A phenylalanine on a helix of HicB, a protein from Alphaproteobacteria, lies exposed near the edge of a β-sheet. A 64-residue minibinder covers both features, pairing its third strand with that edge. The structures and outcomes described here are all computed, and none has been measured.

The target sequence: MRLYKGYSGSLEFNDEDMVFHGRVLGIRDIVTFEAESADELVKAFHDSVDDYLAFCKERGTEPQKPYSGKLALRTTPEIHALLSKAAANDGKSVNQWISDTLAEVAQKRVDDGSTKVRTRAH

The starting binder: QLSPEAREAAREFKEEARKEVDPNDPEPYRRIFYFSDGSVAEMTLYLDPDTGGPIFNMVLPPPQ

In silico complex, binder last:
Amino acid sequence: MRLYKGYSGSLEFNDEDMVFHGRVLGIRDIVTFEAESADELVKAFHDSVDDYLAFCKERGTEPQKPYSGKLALRTTPEIHALLSKAAANDGKSVNQWISDTLAEVAQKRVDDGSTKVRTRAH
Amino acid sequence: QLSPEAREAAREFKEEARKEVDPNDPEPYRRIFYFSDGSVAEMTLYLDPDTGGPIFNMVLPPPQ
């Protein structure tokens, strides 16, 4: 499922109940949702994230996040110069340029991988 | 990963909520459960105003 407020969700269909089941991924807290159709399931996912955030706020706890959003990058002086020049050409900071570029590339790799099974020679 | 107690509570909640929800009333049916292991769950169910289908949500942090 597409990200919502930084969270992703799983999807599974139960043919005994004719219900879609989902879970918010990447956190230890159990946050689940159910719906009978795909349109309802997307709404249920958004509601589950909103309910989770409200639940945490009401109890004074910090909501768990799958990832912090902070990365450390080690690279070469030559690549650093390239990144700096590319960011300047686009009118962005180096961090913003890297984040924007990697978001696009990573999203494409996730979309491609979610529908493909690659057989590797053993 | 759900305990048997939490699974039974979810089943009972959904059956109860389906009797109580009204397509003409937008307010979700909501309950908070306290389990024997000290965990707390919040469950909600309502009917989607666009499709009429039930939408169920549960938040259950694991016990300490």

Each step alters the best design so far, called the reference, and is compared with it. Substitutions are always in the binder.

What does Pro54→Tyr do? This third-strand proline rests against the target's Glu36.

Result: predicted affinity falls. Tyrosine touches the same glutamate and finds no new partner, so proline's rigidity may have been given up for nothing.

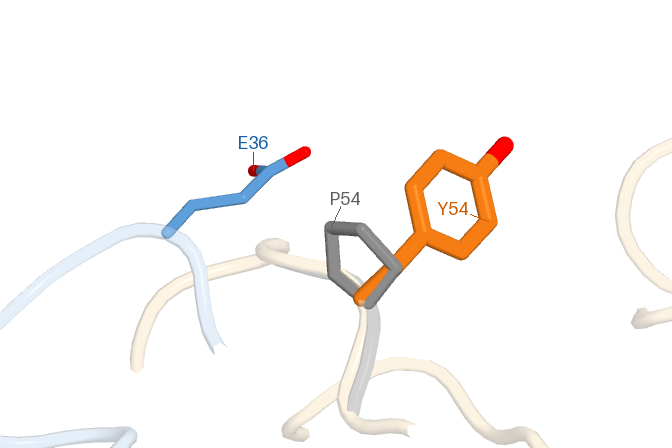
Pro54→Tyr beside the target's Glu36, with the old side chain gray, the new one orange and target residues blue. Each close-up shows one of several predicted models, with close polar atoms joined by dashes; the discussion ignores those that don't recur across predictions.

How does Gln1→His/Gly53→Asn/Pro61→Phe fare? Gln1 grazes the target's Arg23 and Ile30. In the third strand, Gly53 hydrogen-bonds through its backbone to target Glu40, and Pro61 lies against target Asp29 and Phe55.

Result: predicted affinity rises sharply, and this becomes the reference. Phe61 keeps proline's partners and adds the target's Tyr52, Cys56 and Arg59. Asn53 touches Glu36 and still bonds to Glu40, while His1 only brushes Arg23. An aromatic ring suits those neighbors, though the gain belongs to the three substitutions together.

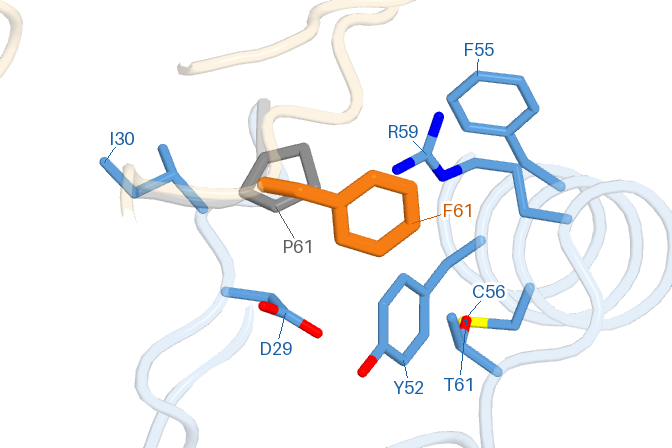
Pro61→Phe among the target's Asp29, Tyr52, Phe55, Cys56 and Arg59.

What happens with Val59→Ala? This third-strand valine nestles among the target's Val31, Asp51, Tyr52 and Phe55.

Result: the variant is expected to be a much weaker binder, and its placement becomes uncertain. A lone methyl group probably leaves this largely hydrophobic hollow underfilled.

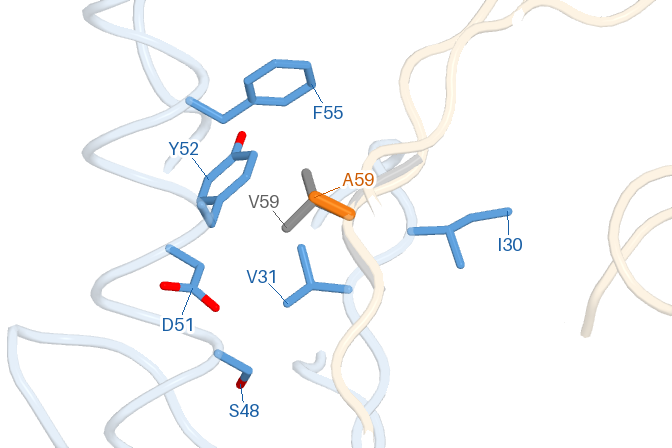
Val59→Ala, overlaid on the reference pose, near the target's Val31, Asp51, Tyr52 and Phe55.

What about Pro62→Arg? The proline, just past the third strand, touches the target's Asp29.

Result: predicted affinity is about the same. Arginine leaves Asp29 and sits near the target's like-charged Arg23, suggesting that this position matters little.

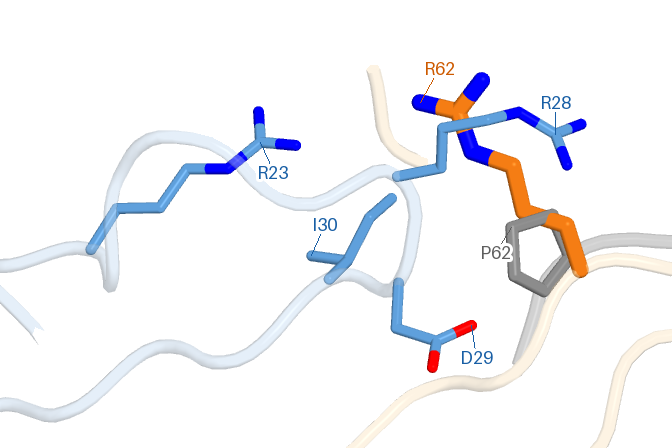
Pro62→Arg near the target's Arg23 and Asp29.

How does Phe61→Asp compare? The ring lies among the target's Asp29, Tyr52, Phe55, Cys56 and Arg59.

Result: this is a far poorer predicted binder, with no reliable docked arrangement. Aspartate likely fails to replace the ring's broad surface, and it would bring negative charge close to Asp29.

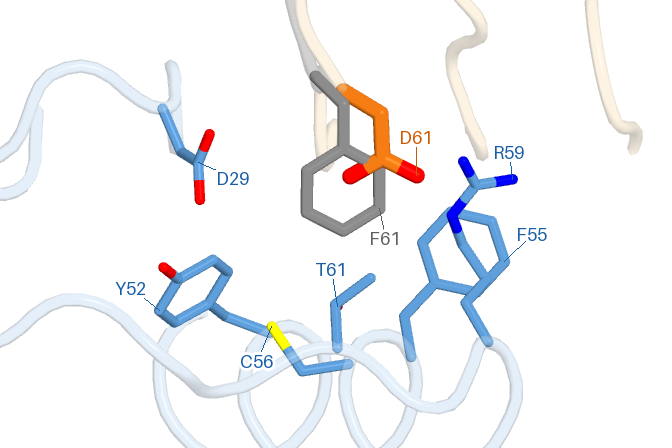
Phe61→Asp, overlaid on the reference pose, near the target's Asp29, Tyr52, Phe55 and Arg59.

What comes of Leu2→Phe/Val40→Ala? Leu2, in the opening loop, leans on the target's Ile30, and second-strand Val40 on its Phe55.

Result: the pair underperforms badly in silico. Phe2 merely skims target Ile30 and Thr32, Ala40 has no lasting partner, and the binder's Val59 loses Phe55. Looser hydrophobic packing at either site could be responsible.

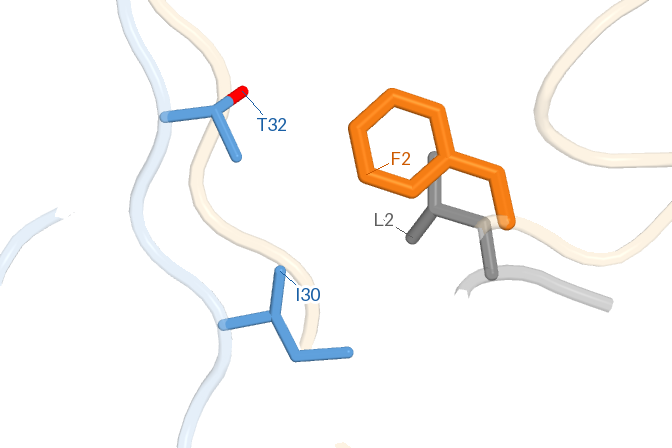
Leu2→Phe beside the target's Ile30 and Thr32.

Where does Asn53→Lys/Ile55→Tyr/Val59→Gln lead? Along the third strand, Asn53 meets the target's Glu36 and Glu40, Ile55 its Ala44, and Val59 the hollow beside its Phe55.

Result: predicted affinity holds steady. Tyr55 spreads along the target helix and hydrogen-bonds to Asp47. Lys53 touches Glu40 without the former hydrogen bond, and Gln59 keeps target Val31, Asp51 and Tyr52 but loses Phe55. Gains and losses may cancel, and glutamine may supply bulk that alanine lacks.

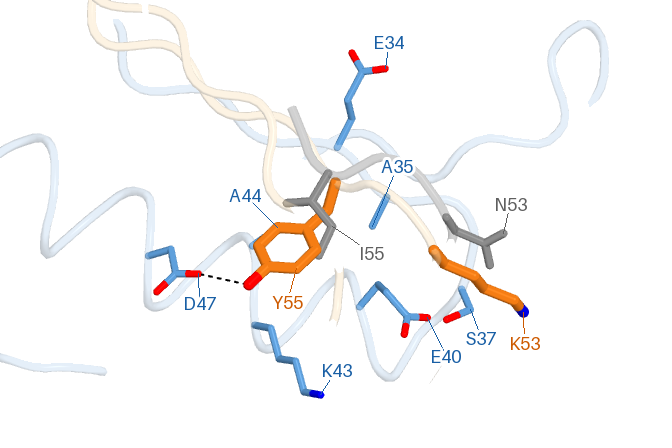
Ile55→Tyr and Asn53→Lys near the target's Glu40, Lys43, Ala44 and Asp47.

What is the effect of Asp50→Leu? This loop aspartate forms a salt bridge with the target's Lys43.

Result: the variant performs much like the reference in silico. Leucine makes no steady contact, so the bridge seems dispensable, as exposed ion pairs often are.

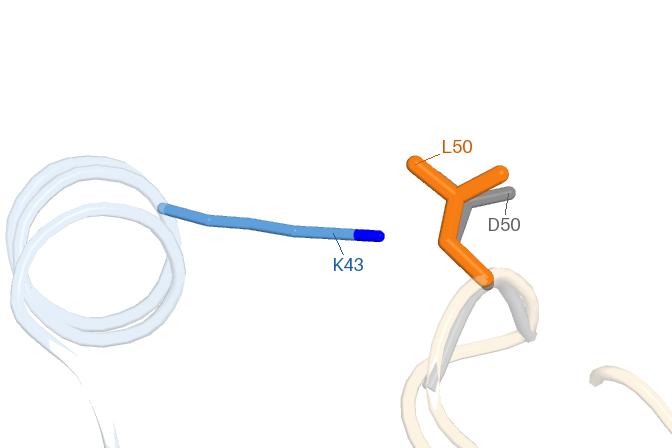
Asp50→Leu near the target's Lys43.

How about Ile55→Val/Met58→Ile/Leu60→Ala? Ile55 touches the target's Ala44. Met58 and Leu60 make backbone hydrogen bonds to target Thr32 and Ile30, respectively, and Leu60 also packs against Ile30.

Result: predicted affinity barely moves. Val55 still reaches Ala44, and both backbone pairings survive, although Ala60 gives up the side-chain packing. The pairing itself may matter more here than the side chains.

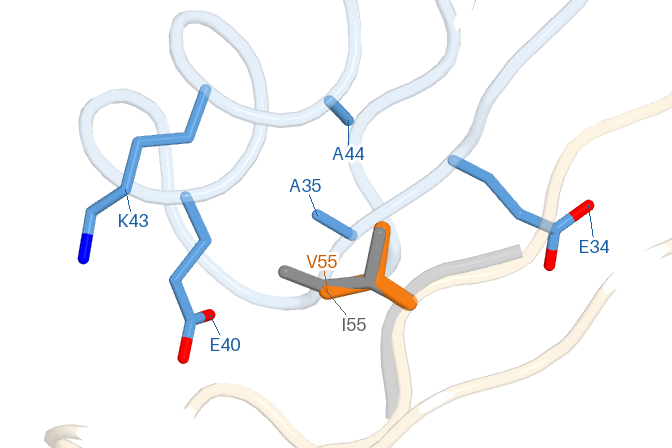
Ile55→Val near the target's Glu40, Lys43 and Ala44.

What does His1→Pro/Lys14→Leu bring? His1 brushes the target's Arg23, while Lys14, on the binder's helix, forms a salt bridge with target Glu34.

Result: a weaker binder is expected. Neither new residue holds a contact, and the binder's Leu2 slips off Ile30. The lost salt bridge and the disturbed N-terminus are both plausible causes.

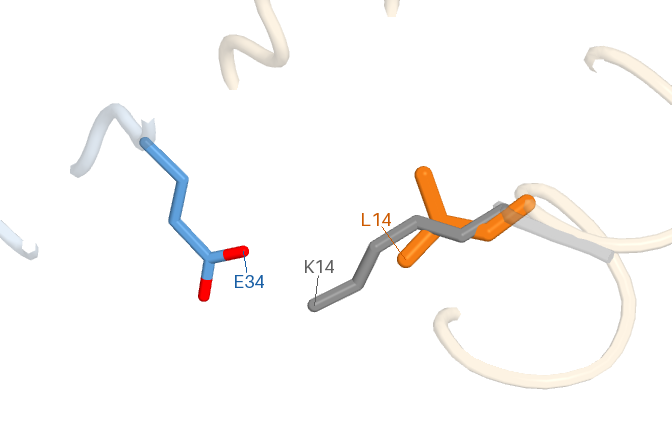
Lys14→Leu near the target's Glu34.

And Lys14→Met/Leu60→Val? Lys14 pairs with the target's Glu34, and Leu60 both bonds to and packs against its Ile30.

Result: predicted affinity falls steeply, and no dependable binding position emerges. Methionine cannot form the salt bridge, which fits the previous step, but valine's share of the loss is unknown.

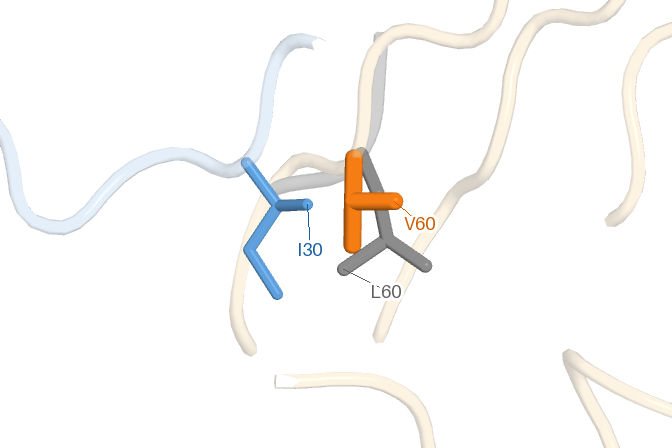
Leu60→Val, overlaid on the reference pose, beside the target's Ile30.

What follows from Thr51→Ser? This loop threonine touches the target's Glu40 and hydrogen-bonds to it.

Result: predicted affinity is essentially unchanged. Serine loses the packing but keeps the hydrogen bond, so threonine's methyl group appears to add little.

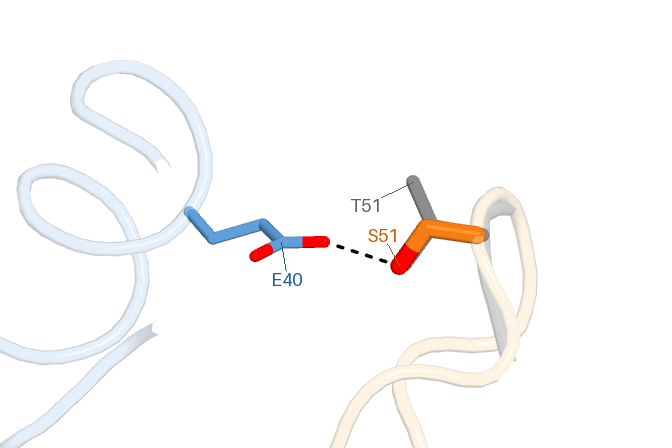
Thr51→Ser beside the target's Glu40, with the earlier binder overlaid on the new pose.

What does Tyr34→Asn do? This first-strand tyrosine has no steady contact with the target.

Result: the variant outperforms the reference in silico and replaces it. Asparagine has no steady contact either, and the binder's Asp50 loses its bridge to Lys43. The contacts do not explain the gain.

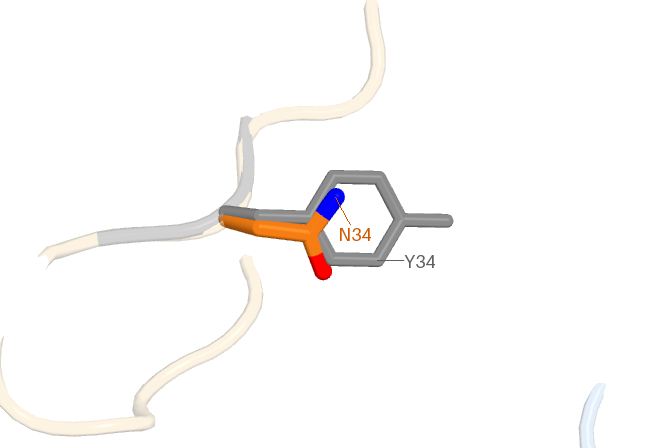
Tyr34→Asn, with no target residue close enough to draw.

How does Tyr46→Ile/Val59→Ala turn out? Second-strand Tyr46 hydrogen-bonds to the target's Asp47, and Val59 occupies the hollow beside its Phe55.

Result: this is a much poorer predicted binder. Ile46 loses contact, and Ala59 only grazes target Ile30, Val31 and Tyr52. Val59→Ala was very costly alone, so the role of Tyr46 remains unclear.

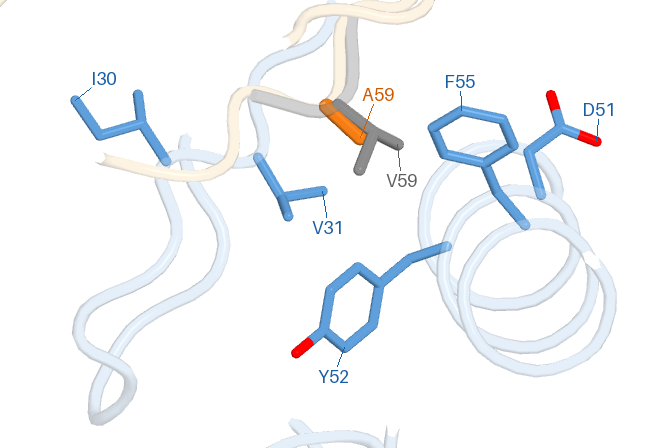
Val59→Ala near the target's Val31, Asp51, Tyr52 and Phe55.

What about Val40→Trp/Tyr46→Leu? In the current reference, Val40 touches the target's Arg59, and Tyr46 bonds to its Asp47.

Result: predicted affinity falls a long way. Trp40 reaches target Phe55 and Arg59, but Leu46 hardly touches Asp47. The binder's Val59 loses Asp51 and Phe55, and its Arg30 loses a salt bridge to Glu58. Crowding by tryptophan, the missing hydroxyl, or both may be at fault.

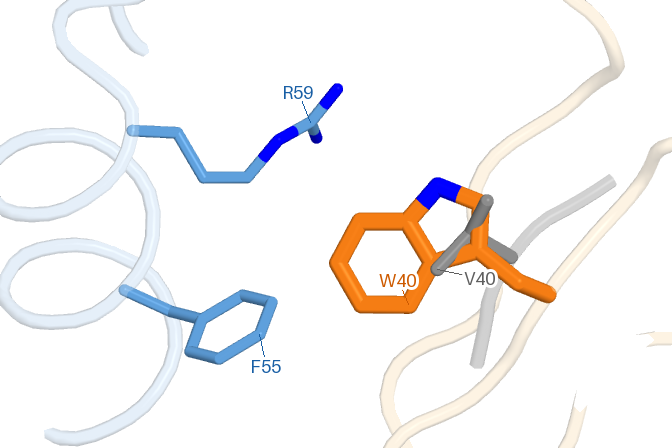
Val40→Trp beside the target's Phe55 and Arg59.

What happens with Glu42→His/Thr44→Ser? In the second strand, Glu42 lies on the target's Phe55 near its like-charged Glu58, and Thr44 grazes its Asp51.

Result: the variant is expected to be a stronger binder and becomes the reference. His42 stays on Phe55, Ser44 still grazes Asp51, and the binder's Arg30 switches its salt bridge from Glu58 to Asp51. Removing negative charge near this acidic helix may help, though neither substitution was tried alone.

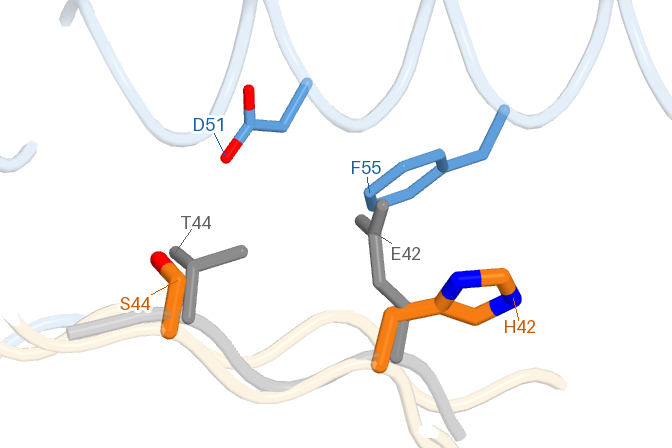
Glu42→His and Thr44→Ser near the target's Asp51 and Phe55.

That design is the best overall and a far better predicted binder than the start, with a confidently modelled interface. It carries Gln1→His/Tyr34→Asn/Glu42→His/Thr44→Ser/Gly53→Asn/Pro61→Phe.

Its sequence: HLSPEAREAAREFKEEARKEVDPNDPEPYRRIFNFSDGSVAHMSLYLDPDTGNPIFNMVLFPPQ

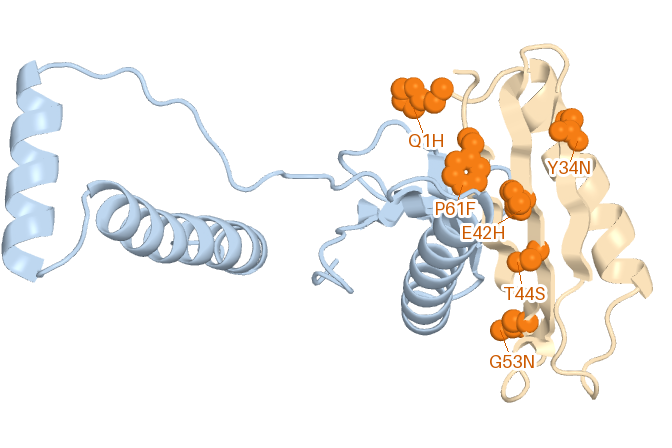
The final complex, with the target pale blue, the binder pale orange and side chains that differ from the start as orange spheres.

For this target, the predictions favor a binder strand paired with HicB's Ile30, Thr32 and Glu34, with side chains closely fitted around its Phe55. The clearest needs are an aromatic ring at binder position 61 and more bulk than alanine at 59, where valine serves well. Proline is preferred over tyrosine at 54.

Combined substitutions give less certain support for a positive charge at binder position 14, tyrosine's hydroxyl at 46, mid-sized hydrophobic residues at 2 and 40, and histidine over glutamate at 42. Asparagine at 34 is favored for reasons the interface does not reveal, while positions 50, 51 and 62 tolerate the changes tried. Above all, the predictions argue against shrinking Val59 to alanine or putting an acid in place of Phe61.